Side-Chain Changes in a Minibinder for a GNAT Family Acetyltransferase

The starting design is a helical minibinder of 82 residues with no well-defined position on its target, a GNAT family N-acetyltransferase from Alphaproteobacteria. All structures and outcomes here are computed, and none is confirmed by experiment.

Target sequence: MLVEQVTEINEFDLQDLCEATEKSILEGGGFGWLASPARSGLEKFWRGVIQVPERSLFIGRMDGVVAGATQFVRPTRNNEAQSEAAKLTTNFVAPWARGYGLARNLAVAVEEAAVDEGFLVLNLDVRETQTAAIAFYESRGFIRWGKHPRYAKVDGNWIAGYHYFKDLRKMEA

Starting binder: MEYTEEEKQEIKEKLYDEIDKFKTREEKREYLKKFLEDNNLPQKIIDELDDLLDDAYNEEDFYVYVGYFLELHEGTFFAHIK

Modelled complex:
């Protein structure tokens, strides 16, 4: 079980990542997609993530297969007022790879990268329906600070989103 | 004109900074299209950006799809930017 930041992705890893994404969406999603897009759409998405200057992609492997990922998102250079806060987004593990600590290792890698770059706060948000993810983030010390009652529209219904932060200074001790 | 990889990265970062000054996805999209037109990129490539952004699956991923577009057309893009 390995976690690493990547700045490029070979074709085999891209296909593994896309498959893990498809299975995660089918089991309850959270990517902003209501249903899994065509494979070519997922390929464009992940290739695009690698190109965004403010984003870092971390992948997790189980038995040599890419089975999960997360992203670390920096504030833009124009956002001085929020410059000490970063965001964790799209933390997921394929259903077959769950229960081995990979999601924790992915989140830890982002938390450590954020500390190493001097960020003081790590933010995230999550749909209210993602009860396992909520329990996980709270166990990592994320504090709920808000609820947005019109966060996502799924099958014609609004669902709420919860907003979390973690004070990273506590990790430095 | 040929740019170093460091110069290319800075040009992309500046473009993202300019796009980010706009509030809505539609304003960002119109700015980016105008930027490409003003730099005389081929209309075929600008139309491909439109098609790509029309197929984008959610609003949060606007920059992700711009990133894909810039990688796909990197050579043409940097050949035209002054």
């Amino acid at each position: 079980m390995l976690v690493e930041q990547v700045t490029e992705i070979n074709e085999f890893d891209l296909q593994d990542l896309c498959e893990a994404t498809e299975k995660s969406i089918l089991e309850g999603g959270g990517f902003g997609w209501l249903a899994s897009p065509a494979r070519s759409g997922l390929e464009k998405f992940w290739r695009g993530v690698i190109q965004v200057p403010e984003r870092s992609l971390f992948i997790g492997r189980m038995d040599g297969v890419v089975a999960g990922a997360t992203q670390f998102v920096r504030p833009t250079r124009n956002n001085e007022a929020q410059s000490e806060a970063a965001k964790l987004t799209t933390n997921f593990v394929a259903p077959w790879a769950r229960g081995y600590g990979l999601a924790r290792n992915l989140a830890v890698a982002v938390e450590e990268a954020a500390v190493d770059e001097g960020f003081l706060v790590l933010n995230l948000d999550v749909r209210e329906t993602q009860t396992a993810a909520i329990a996980f983030y709270e166990s990592r010390g994320f504090i709920r600070w808000g609820k947005h009652p019109r966060y996502a529209k799924v099958d014609g219904n609004w669902i709420a989103g919860y907003h979390y932060f973690k004070d990273l200074r506590k990790m430095e001790a | 004109m040929e740019y170093t990889e460091e110069e290319k990265q800075e040009i992309k970062e500046k473009l993202y900074d300019e796009i980010d000054k706009f509030k809505t996805r539609e304003e960002k999209r119109e700015y980016l299209k105008k930027f490409l037109e003003d730099n005389n990129l081929p209309q075929k490539i600008i139309d491909e950006l439109d098609d790509l952004l029309d197929d984008a699956y959610n609003e949060e991923d606007f920059y992700v799809y711009v990133g894909y577009f810039l990688e796909l057309h990197e050579g043409t893009f940097f050949a035209h930017i002054k």

Each mutant is made from and compared with the best design so far, called the baseline. Changes always refer to binder residues.

Mutant 1. With Y68K and E71S, predicted binding is reduced. The changes replace an aromatic ring and an acid in helix 4, but neither design settles on the target, so contacts cannot explain the loss. The starting design remains the baseline.

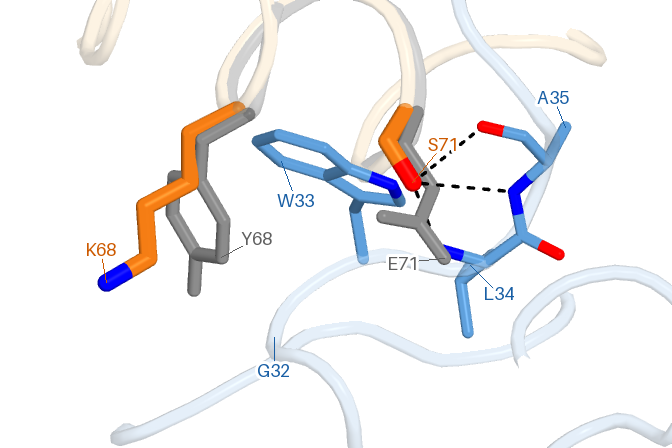
Y68K and E71S near target G32, W33, L34 and A35, with the old binder laid onto the new pose (old side chains gray, new orange, target residues blue). In every panel, a dashed line is a polar contact in that particular model; the text counts only contacts that most of the models share.

Mutant 2. The binder with V64F is predicted to bind more weakly than the baseline. This change puts a bulky ring in helix 4, and again there is no reliable pose to interpret. Valine stays.

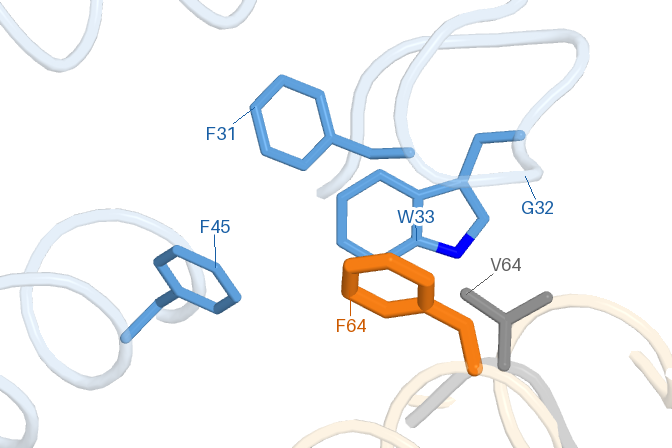
V64F near target F31, G32, W33 and F45, with the old binder laid onto the new pose.

Mutant 3. Under K21S, the modelled interface becomes neither stronger nor weaker. Shortening this helix 1 side chain and removing its charge leaves the binder's placement uncertain, and the change is not kept.

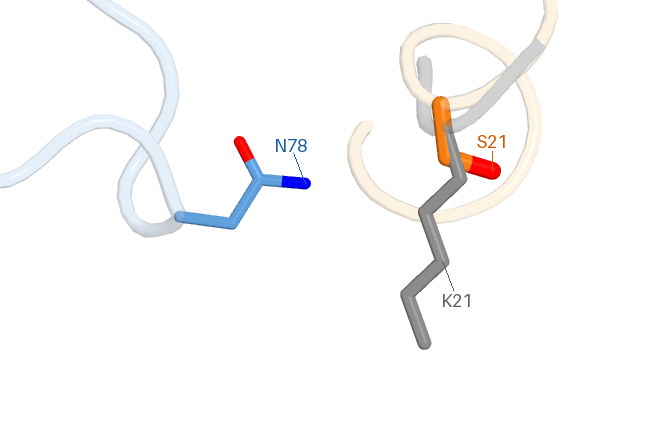
K21S near target N78.

Mutant 4. Carrying E26A and V64I, the binder forms a far stronger predicted interaction. A definite pose now appears. In helix 4, I64 rests against F45, G48 and V49 of a target helix, while A26 in helix 2 makes no consistent target contact. Isoleucine's extra carbon may help fill the space beside glycine, which has no side chain, but an indirect effect of A26 is also possible. This double mutant becomes the baseline.

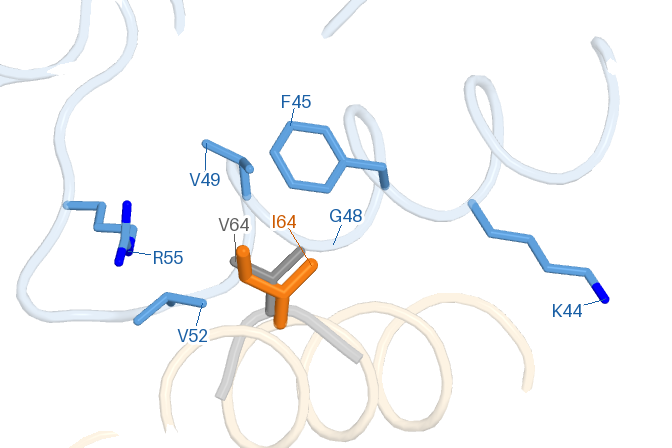
V64I with target K44, F45, G48, V49, V52 and R55.

Mutant 5. After K12Y, predicted binding is sharply reduced. K12 in helix 1 forms a hydrogen bond with target Q51, whereas the tyrosine mutant has no dependable pose. A rigid ring probably cannot stand in for lysine's flexible reach, and lysine is retained.

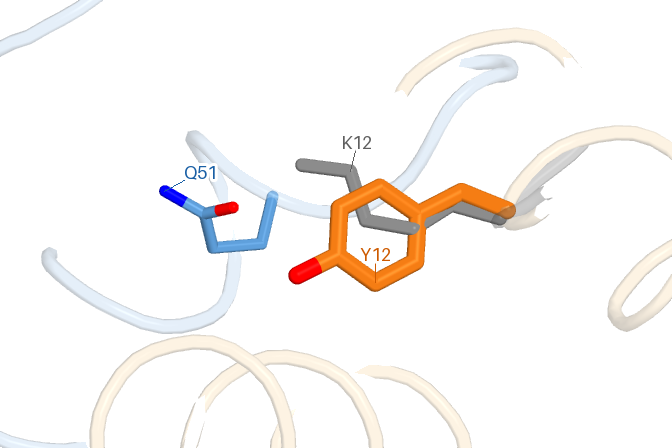
K12Y near target Q51, with the mutant laid onto the baseline pose.

Mutant 6. The binder with E13M and E60K is expected to bind more weakly. In the baseline, E13 in helix 1 lies against target P53 and forms a salt bridge with target R77, while E60 in helix 4 pairs with target R55. The mutant's placement is uncertain. Removing one negative charge and reversing another plausibly suits these arginines poorly, though the effects cannot be separated. Both glutamates stay.

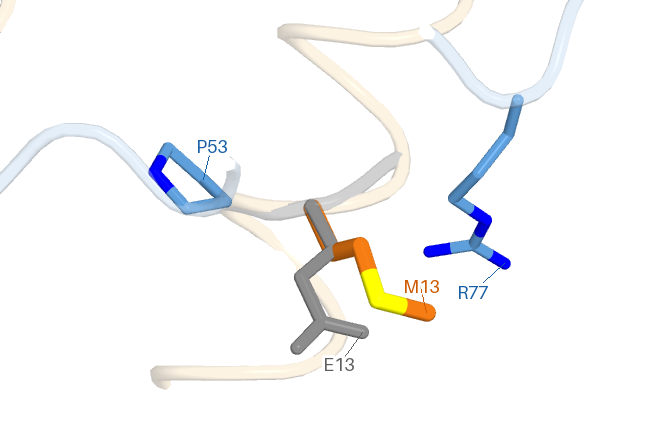
E13M near target P53 and R77, with the mutant laid onto the baseline pose.

Mutant 7. Under Y63F and I64V, the modelled interface becomes weaker. In helix 4, Y63 only grazes target V52, whereas F63 packs against it, and V64 meets the same target F45, G48 and V49 as isoleucine. E60 gains a backbone hydrogen bond with target R55, but K12 loses its bond to target Q51. The pose therefore survives without I64. Looser packing by valine may contribute to the loss, but neither change is isolated, and neither is kept.

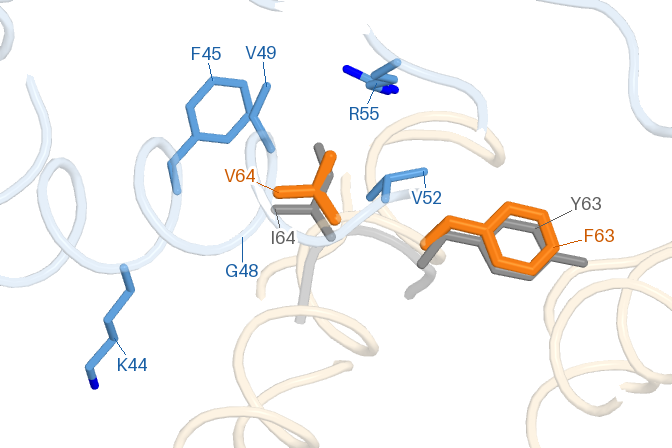
I64V and Y63F with target K44, F45, G48, V49, V52 and R55.

Mutant 8. Carrying I64F, the binder forms a far weaker predicted interaction. Isoleucine's fit against target F45, G48 and V49 gives way to an uncertain pose. Together with mutant 2, this suggests that the site is too tight for a phenyl ring. I64 stays.

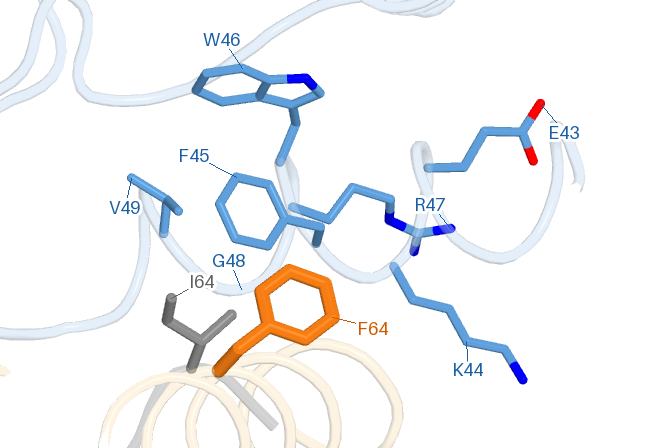
I64F near target residues E43 through V49, with the mutant laid onto the baseline pose.

Mutant 9. With Y16T and K21Y, predicted binding is reduced. In helix 1 of the baseline, Y16 covers V52 and P53 of a target loop, while K21 only brushes target N78. The mutant has no reliable placement. Losing the ring at 16 is the likelier cause, since threonine offers much less nonpolar surface, but K21Y may contribute. Both changes are dropped.

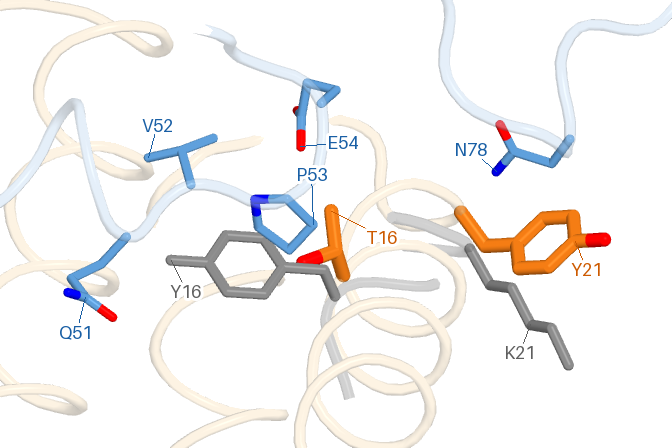
Y16T and K21Y with target Q51, V52, P53, E54 and N78.

Mutant 10. The binder with Y68N is predicted to bind far more weakly. Y68 in helix 4 lies against target K44 and R47, whose long side chains offer hydrocarbon surface as well as charge. With asparagine, the binder no longer settles in place, presumably because a short polar group cannot cover that surface. Tyrosine is retained.

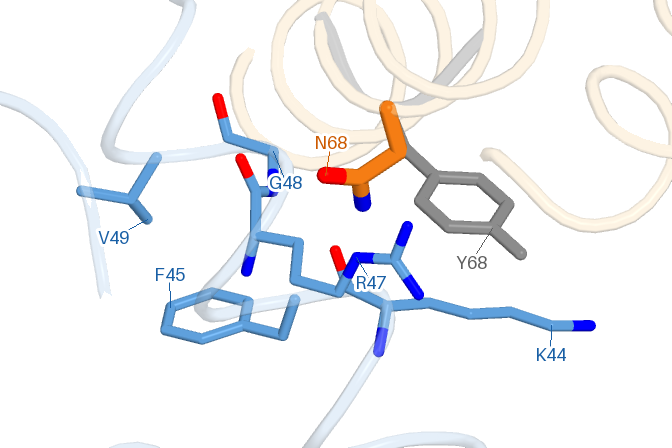
Y68N near target K44, F45, R47, G48 and V49, with the mutant laid onto the baseline pose.

Mutant 11. Under Y16F, the modelled interface becomes stronger. Both rings pack against target V52 and P53, so the contacts alone do not explain the gain. Tyrosine's hydroxyl may be a liability beside these nonpolar residues. This mutant becomes the baseline.

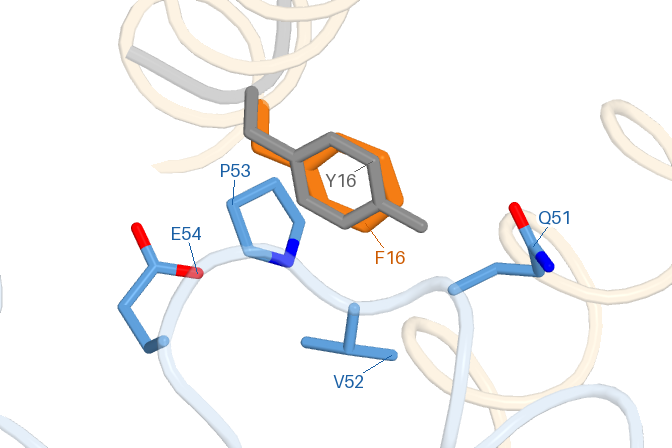
Y16F with target Q51, V52, P53 and E54.

Mutant 12. Carrying F16M and E60A, the binder forms a much weaker predicted interaction, and its pose becomes uncertain. Flexible methionine replaces the ring on target V52 and P53, while alanine cannot make the salt bridge with target R55. Either change could be responsible, and the baseline stands.

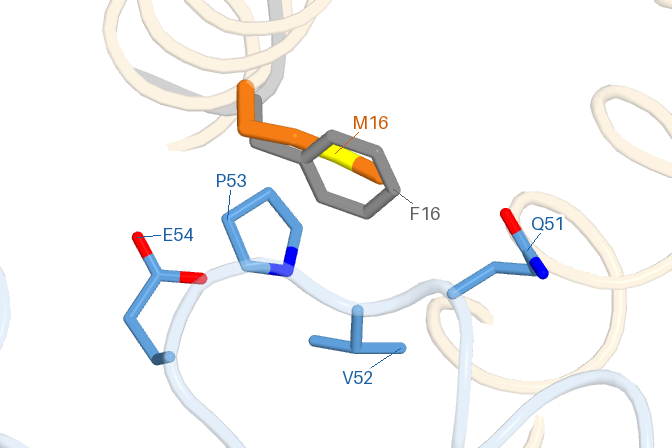
F16M near target Q51, V52, P53 and E54, with the mutant laid onto the baseline pose.

Mutant 13. After D20P, predicted binding is essentially unchanged. D20 in helix 1 hydrogen-bonds to T76 and N78 in a target loop, which proline hardly reaches. D17 also loses a backbone hydrogen bond with target N78, and E71 its salt bridge with target R47, while E60 gains a salt bridge with target K87. The lost bonds may add little, or the new one may compensate. Aspartate stays.

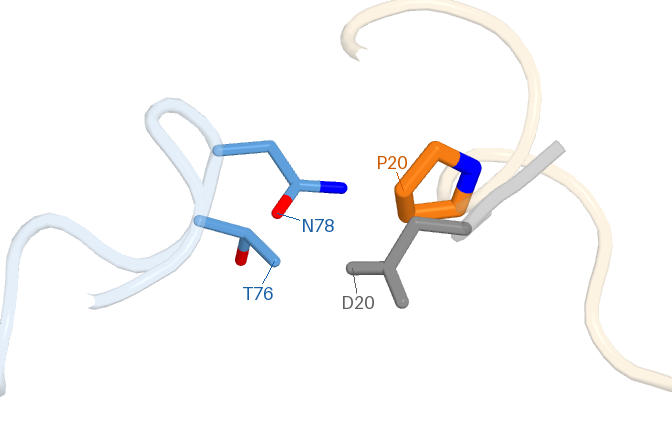
D20P with target T76 and N78.

Mutant 14. The binder with F16V is expected to bind far more weakly. Valine is nonpolar, yet the packing on target V52 and P53 gives way to an unsettled pose. This single change suggests that position 16 needs a ring's breadth as well as hydrophobicity, consistent with the threonine and methionine mutants. F16 is retained.

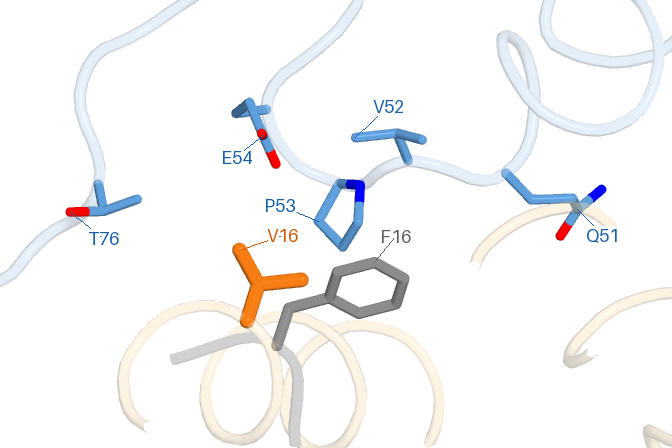
F16V with target Q51, V52, P53, E54 and T76.

Mutant 15. Under E71Y, the modelled interface becomes much stronger. E71 in helix 4 packs against target R47 and Q51 and forms a salt bridge with R47. Tyrosine keeps that packing and trades the salt bridge for a hydrogen bond with R47, while E60 now also packs against target R55. A broad ring probably covers this surface better than an acid does. This mutant becomes the baseline.

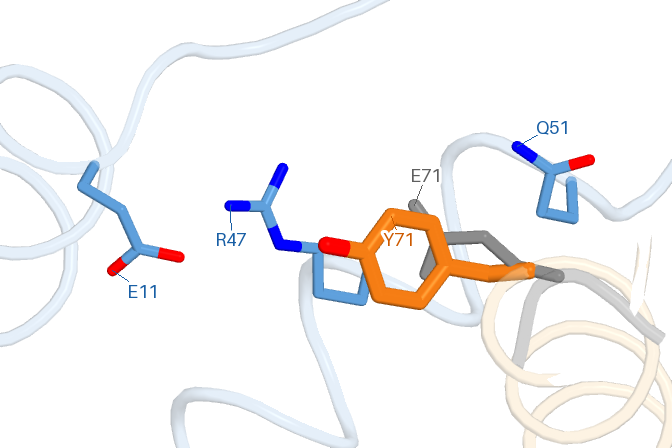
E71Y with target E11, R47 and Q51.

Mutant 16. Carrying Y57K, the binder forms a predicted interaction that roughly matches the baseline's. Position 57 lies in a loop, and neither side chain makes lasting contact with the target, which probably explains the tolerance. The change is not kept.

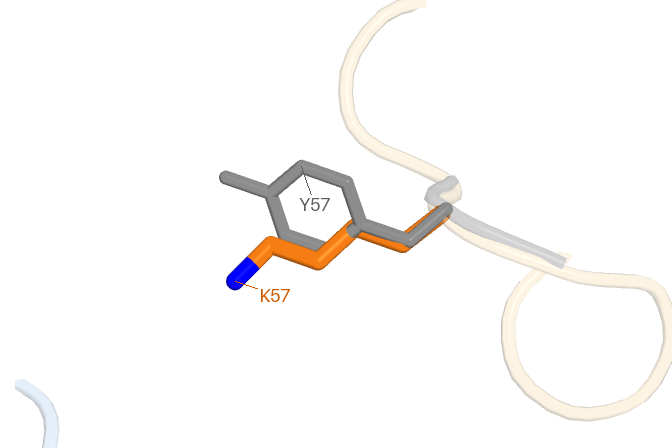
Y57K, with no target residue close enough to be drawn.

Mutant 17. With Y71D, predicted binding is reduced. Aspartate forms a salt bridge with target R47, and both packs against and hydrogen-bonds to target Q51. However, it loses tyrosine's packing and hydrogen bond with R47, and E60 no longer packs against target R55. Both acids thus rank below tyrosine, suggesting that covering this arginine matters more than pairing with its charge. Y71 stays.

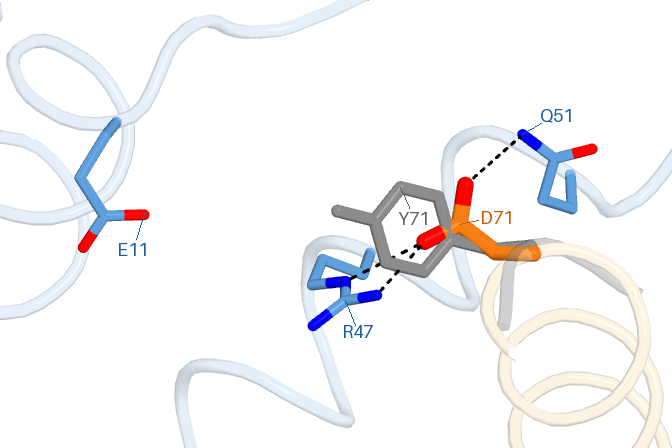
Y71D with target E11, R47 and Q51.

The best design overall is mutant 15, which carries Y16F, E26A, V64I and E71Y. It has a well-defined modelled interface and is predicted to bind far more strongly than the starting design.

Final binder: MEYTEEEKQEIKEKLFDEIDKFKTRAEKREYLKKFLEDNNLPQKIIDELDDLLDDAYNEEDFYIYVGYFLYLHEGTFFAHIK

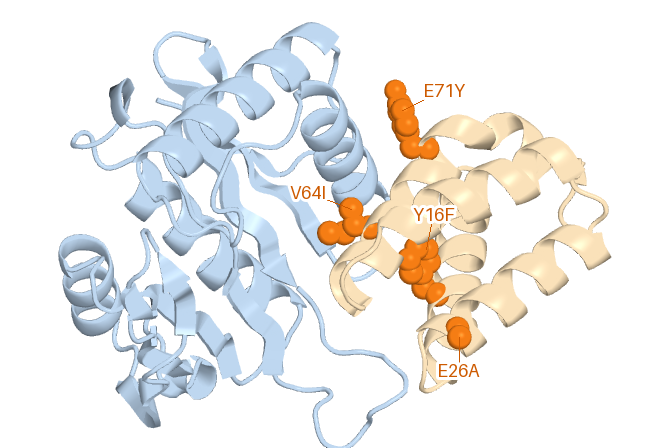
The final complex, with the target pale blue, the binder pale orange and side chains that differ from the start shown as orange spheres.

The predictions favor a binder that covers the target's helix from K44 to Q51, and the loop after it, with closely fitted side chains from helices 1 and 4. Position 16 needs an aromatic ring against target V52 and P53, preferably phenylalanine. Position 64 suits a branched aliphatic residue against target F45, G48 and V49, with isoleucine in the best design. Tyrosines are favored at 68, against target K44 and R47, and at 71, against target R47 and Q51.

Around this core, the predictions favor keeping K12 for its hydrogen bond to target Q51. E13, beside target P53, and E60, paired with target R55, also appear worth keeping, although neither is tested alone. D17 pairs with target R77 despite lying near the like charge of target E54, and is untested. Positions 20 and 57 tolerate the changes tried. The choices to avoid are tyrosine at 12, small side chains at 16, phenylalanine at 64, a short polar residue at 68, and an acid at 71, even though it can form a salt bridge.